# Exploring a minibinder for a PilZ domain protein

The target, a PilZ domain-containing protein from Gammaproteobacteria: MYPEQKVENRYFPRIRLSMKVDLIRRGQNIGSAVTQDLSLGGMALELEKPNLIPNDIVLLEVWIHGVVQTLRGFVIYTVKNKSGIMLIGMSKEATRAYFNFLRDMNIPLRMVLDKASH

The starting binder, 87 residues long: SPNSPFGLSPEQQAAIKALFAAGDKYKDGEISLEEFLKVAKERAKKIGPRNVARMGPLRELIKAIDAGESKATIKERAKNFVDWINP

The site lies mostly on the target's strands, where hydrophobic Ile57, Phe74, Ile76 and Met86 join charged Arg72 and a loop residue, Ile88. All structures and binding outcomes here are computed rather than measured.

Each candidate modifies the parent sequence, the best design so far. From here on, residues belong to the binder unless marked as the target's.

## Candidate 1

Problem: Asp24 in helix 1 forms a salt bridge with target Arg72, which also hydrogen-bonds to the backbone of Ile85 in helix 5. Will swapping both binder residues to Val worsen predicted binding?

Solution: Yes, greatly. No reliable pose emerges. Losing the salt bridge may be responsible, though neither swap is isolated.

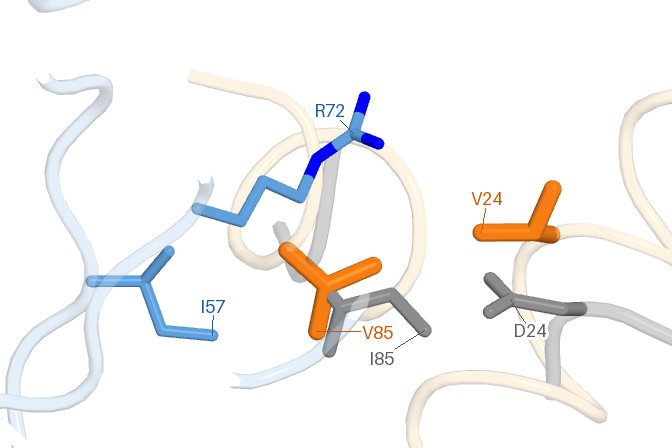
Asp24 and Ile85 to Val near target Ile57 and Arg72, with old side chains gray, new ones orange and target residues blue. These views use one predicted model apiece and draw its polar contacts as dashes; the description keeps to bonds found in a majority of the models.

## Candidate 2

Problem: Loop residue Leu8 rests on target Phe74 and Ile76, while Glu11 in helix 1 has no steady contact. Do Leu8 to Trp and Glu11 to Asp improve predicted binding?

Solution: Yes, it improves, and both carry forward. Trp8 also reaches target Met86, and in the shifted pose Arg54 hydrogen-bonds to target Asn55. The larger ring plausibly covers more hydrophobic surface, though Asp11 may contribute.

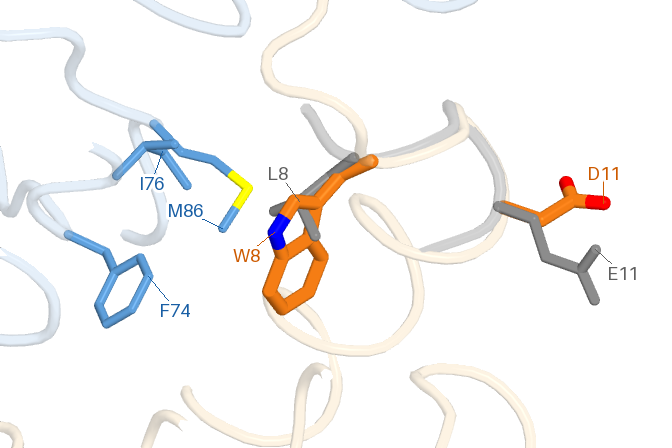
Leu8 to Trp and Glu11 to Asp, with target Phe74, Ile76 and Met86.

## Candidate 3

Problem: At the chain's ends, Ser1 has no steady partner and Pro87 lies against target Ile57 and Leu59. Is predicted binding enhanced by Ser1 to Asp with Pro87 to Val?

Solution: No, sharply diminished. Val87 keeps those neighbours, but the binder shifts, losing contacts with target Asn55, Arg72 and Ile88. Proline's rigidity may matter.

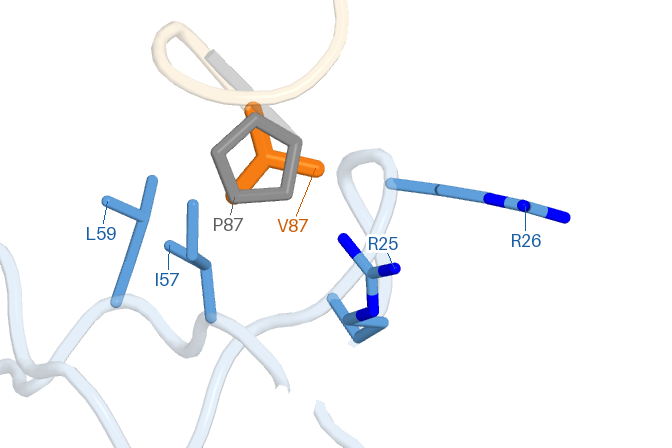
Pro87 to Val near target Ile57 and Leu59.

## Candidate 4

Problem: Loop residue Phe6 grazes target Ile76. Arg54 in helix 3 hydrogen-bonds to that residue's backbone and to target Asn55. How do Phe6 to Ala and Arg54 to Phe affect affinity?

Solution: Predicted affinity decreases. Ala6 settles against target Ile76, but Phe54 only brushes target Asn55. Its ring cannot replace arginine's hydrogen bonds, a likely cost.

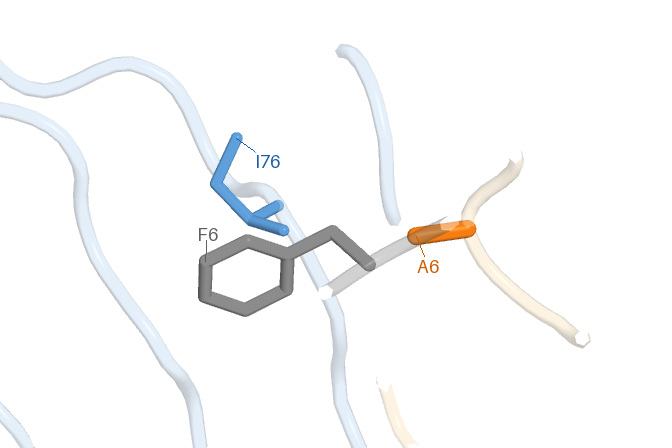
Phe6 to Ala beside target Ile76.

## Candidate 5

Problem: Starting from those same contacts, what do Phe6 to Asp and Arg54 to Tyr do to binding?

Solution: They are predicted to impair it. Asp6 has no steady contact, and Tyr54 barely reaches target Asn55. The missing arginine is again a suspect.

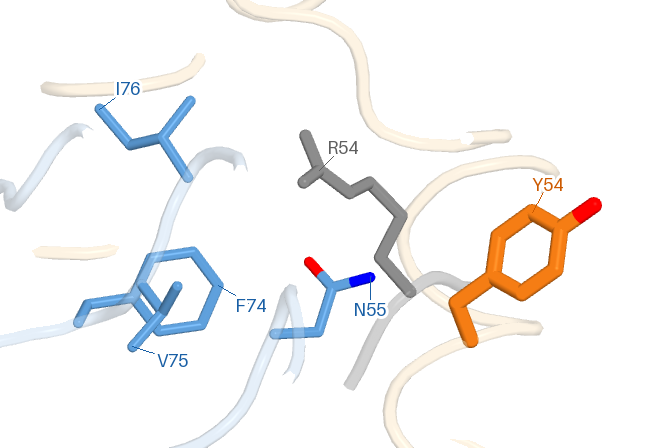
Arg54 to Tyr near target Asn55, Phe74 and Ile76.

## Candidate 6

Problem: Pro87 touches target Ile57 and Leu59. Is a variant with only Pro87 to Val expected to bind worse?

Solution: Yes, far worse. Local packing survives, but Lys17 leaves target Ile88 and Phe20 leaves target Arg72. This swap suffices for a large loss, perhaps because proline's ring fixes the tail's shape.

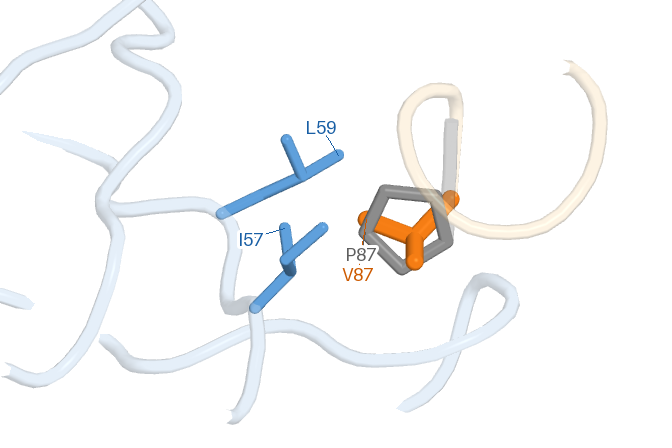
Pro87 to Val beside target Ile57 and Leu59.

## Candidate 7

Problem: Phe20 in helix 1 nestles among target Ile57, Arg72 and Ile88; loop residue Pro2 has no steady contact. Do Pro2 to Ser and Phe20 to Tyr improve predicted binding?

Solution: No, it declines steeply, leaving no dependable pose. Tyrosine's hydroxyl may fit poorly in this largely hydrophobic spot, although Ser2 could share the blame.

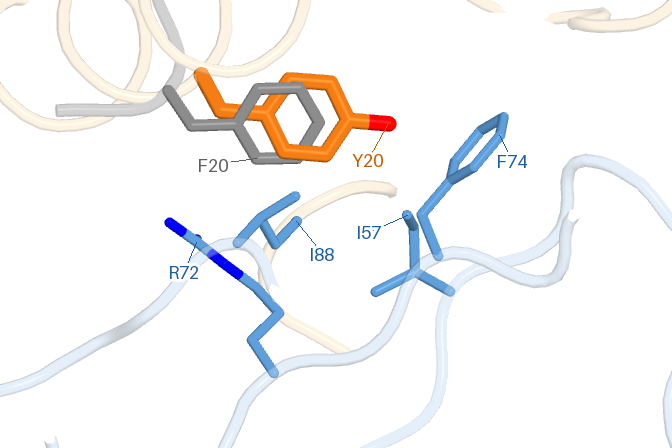
Phe20 to Tyr among target Ile57, Arg72, Phe74 and Ile88.

## Candidate 8

Problem: Lys17 in helix 1 leans on target Ile88. Is predicted binding enhanced by Lys17 to Glu?

Solution: Yes, enhanced, and Glu17 joins the parent sequence. It only skims target Leu87, Ile88 and Gly89, but Gln13 now hydrogen-bonds to the target's Leu87 backbone, Ile16 moves onto target Ile88, and Arg54 meets target Phe74. The benefit may come from this repositioning.

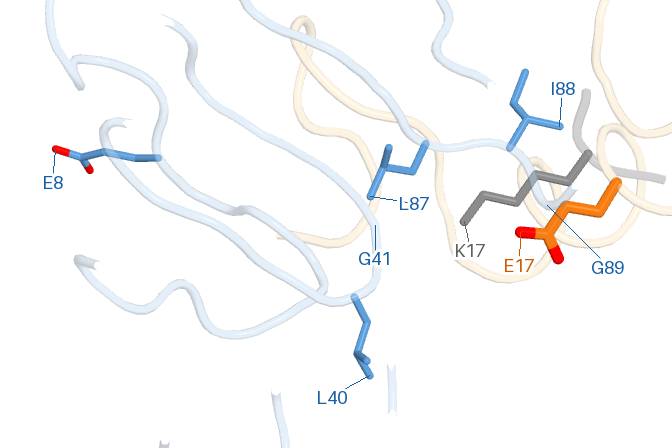
Lys17 to Glu near target Leu87, Ile88 and Gly89.

## Candidate 9

Problem: Trp84 in helix 5 spans target Ile57 and Phe74; loop residue Asn3 lacks a steady partner. How do Asn3 to Ile and Trp84 to His affect affinity?

Solution: Predicted affinity drops sharply. Ile3 scarcely meets the target, and His84 keeps target Ile57 but loses target Phe74. The smaller ring probably cannot bridge both.

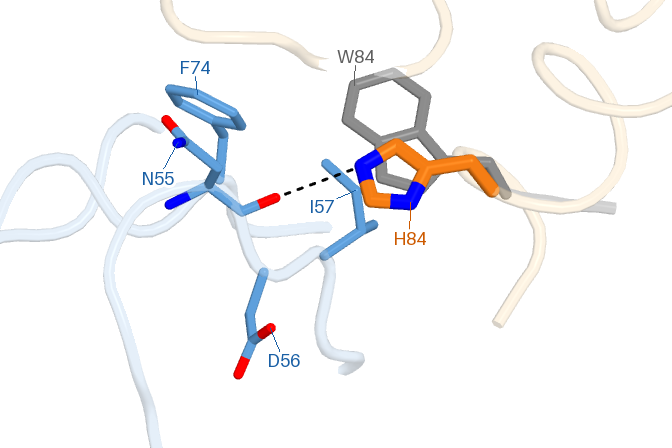
Trp84 to His near target Ile57 and Phe74.

## Candidate 10

Problem: Loop residue Ser9 touches target Tyr11, and Glu17 skims the target around Ile88. What do Ser9 to Val and Glu17 to Leu do to binding?

Solution: They severely impair it in the prediction. Leu17 packs against target Ile88, but Val9 loses its contact and Arg54 leaves target Phe74. Either swap could be disturbing the pose.

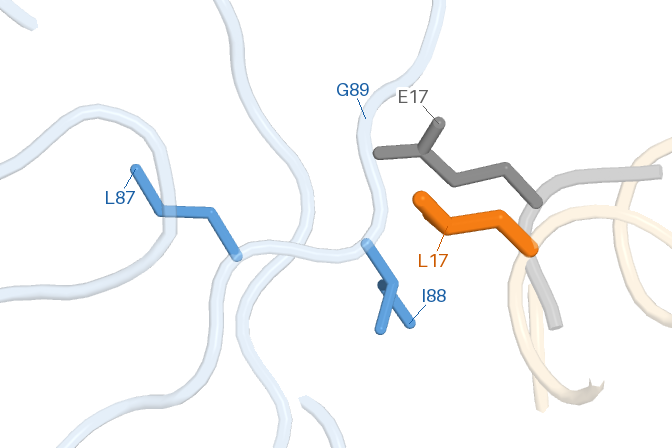
Glu17 to Leu near target Leu87, Ile88 and Gly89.

## Candidate 11

Problem: Ile85 hydrogen-bonds through its backbone to target Arg72. Will Ile85 to Thr make predicted binding worse?

Solution: Yes, much worse, with no trustworthy pose. A backbone bond does not explain this sensitivity; isoleucine may support helix 5 itself.

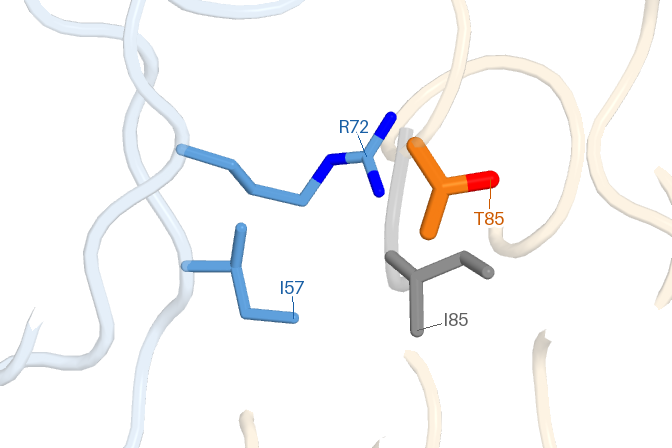
Ile85 to Thr near target Ile57 and Arg72.

## Candidate 12

Problem: Gln13 in helix 1 bonds to the target's Leu87 backbone, while Arg54 engages target Asn55, Phe74 and Ile76. Do Gln13 to Phe and Arg54 to Ser improve predicted binding?

Solution: No, it declines greatly. Phe13 lies against target Ile76 and Met86, and Ser54 retains a bond to target Asn55. Both positions lose their hydrogen bonds to target backbone, which probably outweighs the new packing.

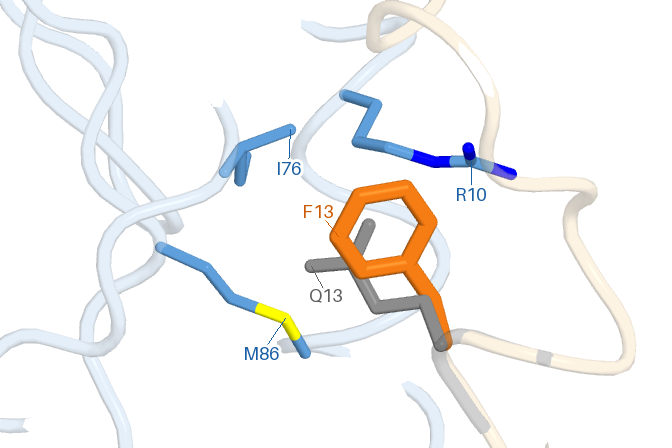
Gln13 to Phe near target Ile76 and Met86.

## Candidate 13

Problem: Gln13 bonds to target Leu87, and Ile85 to target Arg72. Is predicted binding enhanced by swapping both binder residues to Leu?

Solution: No, diminished. Leu85 preserves its backbone bond, while Leu13 trades a hydrogen bond for contact with target Met86. This again suggests that position 13 needs a donor.

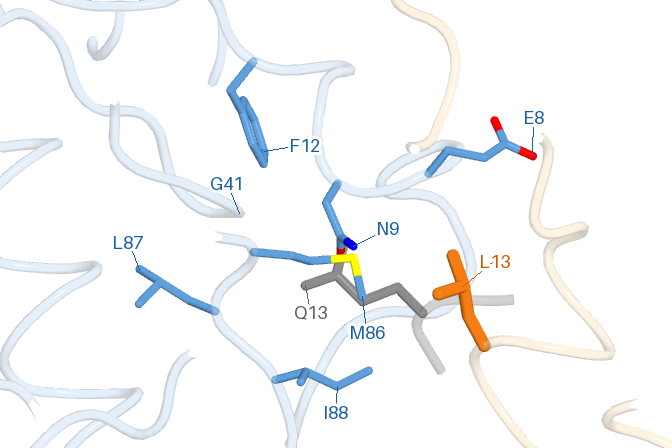
Gln13 to Leu near target Gly41, Met86 and Leu87.

## Candidate 14

Problem: Phe6 brushes target Ile76 and Met86, and tail residue Asn86 hydrogen-bonds to target Arg72. How do Phe6 to Ile and Asn86 to Trp affect affinity?

Solution: Computed affinity falls steeply, and the pose becomes uncertain. Tryptophan may crowd the tail, but the swaps cannot be separated.

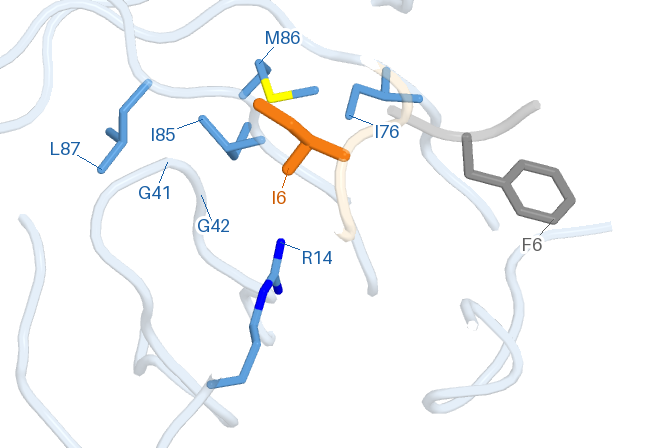
Phe6 to Ile, overlaid on the parent's pose near target Ile76 and Met86.

## Candidate 15

Problem: Pro87 now contacts target Ile57, Val58 and Leu59 and shares a backbone hydrogen bond with target Arg26. What does Pro87 to Lys do to binding?

Solution: It badly impairs predicted binding. Lys87 gains a salt bridge to target Asp56 but approaches the target's positive Arg25 and loses proline's contacts. As with valine, losing the rigid ring may be the underlying cost.

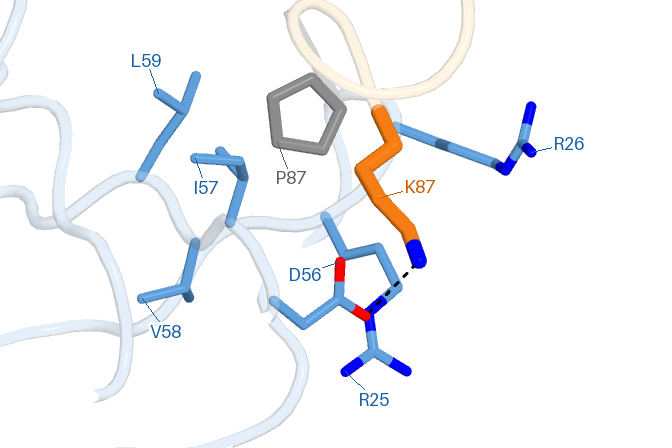
Pro87 to Lys near target Arg25, Arg26, Asp56 and Ile57.

## Candidate 16

Problem: Trp84 covers target Ile57 and Phe74. Is the Trp84 to Asn variant expected to bind worse?

Solution: Yes, far worse. Asn84 merely grazes target Ile57, and Trp8 and Arg54 also lose target Phe74. The large ring appears to steady the wider interface.

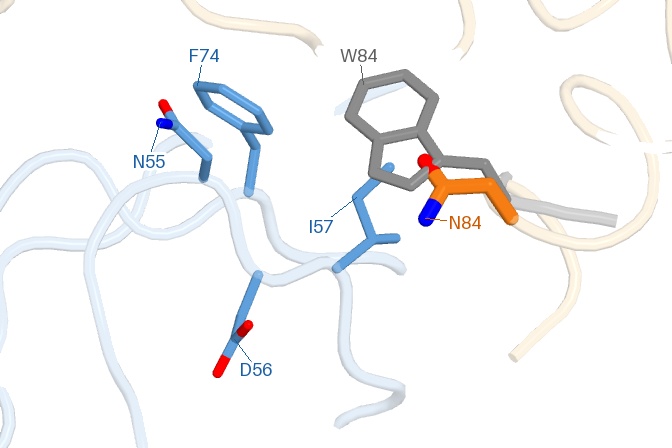
Trp84 to Asn near target Ile57 and Phe74.

## Candidate 17

Problem: Phe6 lightly touches target Ile76 and Met86, and Ile16 in helix 1 rests on target Ile88. Do Phe6 to His and Ile16 to Thr improve predicted binding?

Solution: Yes, it improves, and both enter the parent sequence. His6 and Trp8 pack against target Ile76, Thr16 keeps target Ile88, and Gln13 adds a bond to the target's Gly41 backbone. Either swap might allow this seating.

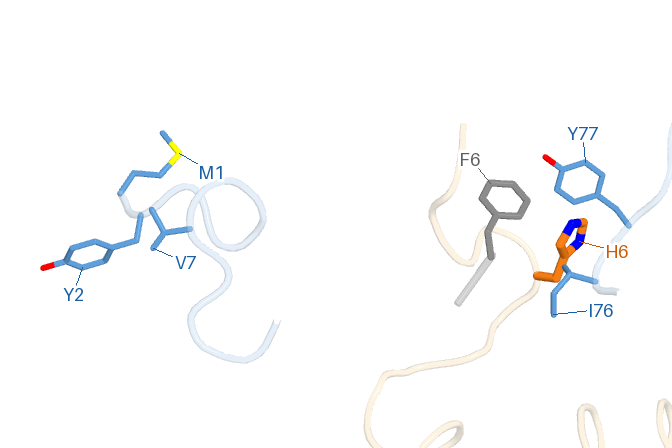
Phe6 to His near target Ile76 and Tyr77.

## Candidate 18

Problem: His6 sits against target Ile76. Is predicted binding enhanced by His6 to Val?

Solution: No, essentially unaltered, so His6 stays. Val6 makes no steady contact, suggesting that histidine's packing is dispensable.

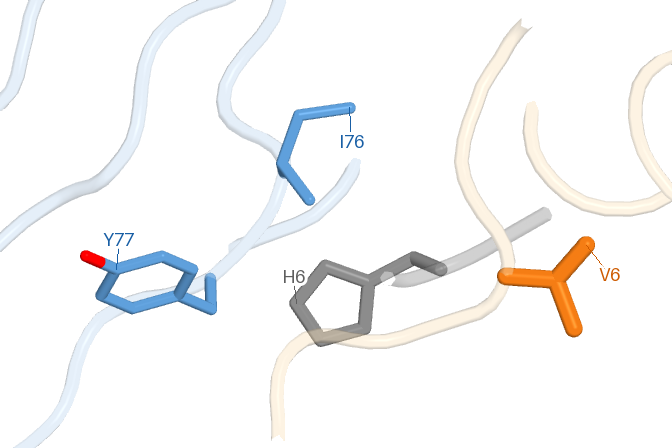
His6 to Val near target Ile76 and Tyr77.

## Candidate 19

Problem: Gln13 bonds to the target backbone at Gly41 and Leu87, and Thr16 touches target Ile88. How do Gln13 to Arg and Thr16 to Ser affect affinity?

Solution: There is no discernible predicted effect, and the parent sequence stands. Arg13 keeps the bond to target Leu87 and reaches target Phe12, perhaps offsetting Ser16's fainter contact with target Ile88.

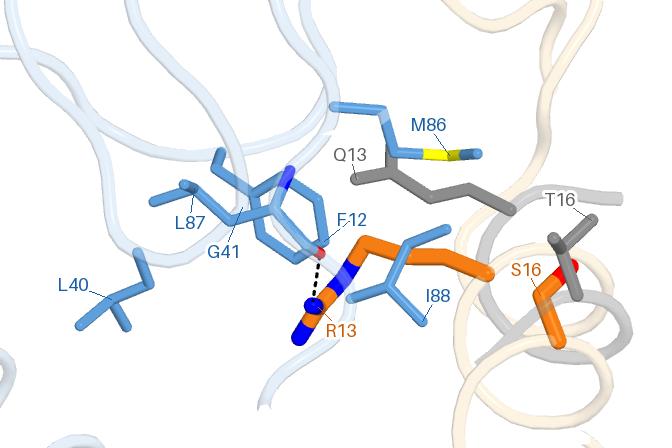
Gln13 to Arg and Thr16 to Ser near target Phe12, Gly41, Leu87 and Ile88.

## What this target wants

The best design is candidate 17, predicted to bind far better than the start, with a confidently modelled interface. It carries Phe6 to His, Leu8 to Trp, Glu11 to Asp, Ile16 to Thr and Lys17 to Glu.

Its sequence: SPNSPHGWSPDQQAATEALFAAGDKYKDGEISLEEFLKVAKERAKKIGPRNVARMGPLRELIKAIDAGESKATIKERAKNFVDWINP

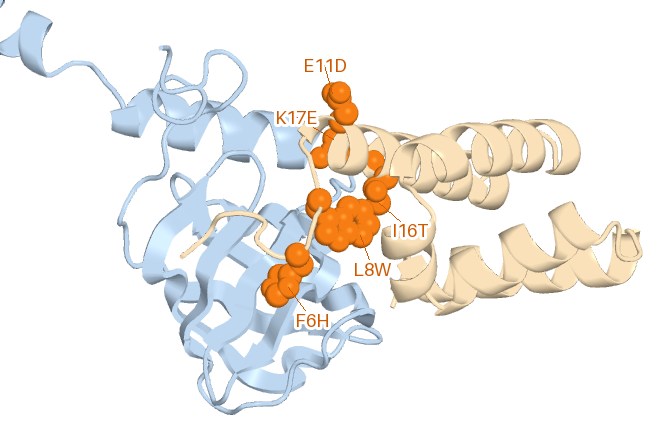
The final complex, with the target pale blue, the binder pale orange and changed side chains as orange spheres.

The predictions favor large aromatics over the hydrophobic strands: Trp8 on target Phe74, Ile76 and Met86, Phe20 on target Ile57 and Ile88, and especially Trp84 across target Ile57 and Phe74.

Around that core, they favor polar partners, though the evidence comes from paired swaps: Gln or Arg at 13 for the target's Leu87 backbone, Arg54 for target Asn55 and the Ile76 backbone, and Asp24 for target Arg72. Glu is preferred to Lys at 17, Thr suits 16, and position 6 accepts His or Val.

Predicted binding suffers when Trp84 shrinks, Ile85 becomes Thr, or Pro87 gives way to Val or Lys. The predictions also discourage trading hydrogen-bonding side chains for hydrophobic ones, even where the replacement finds new packing.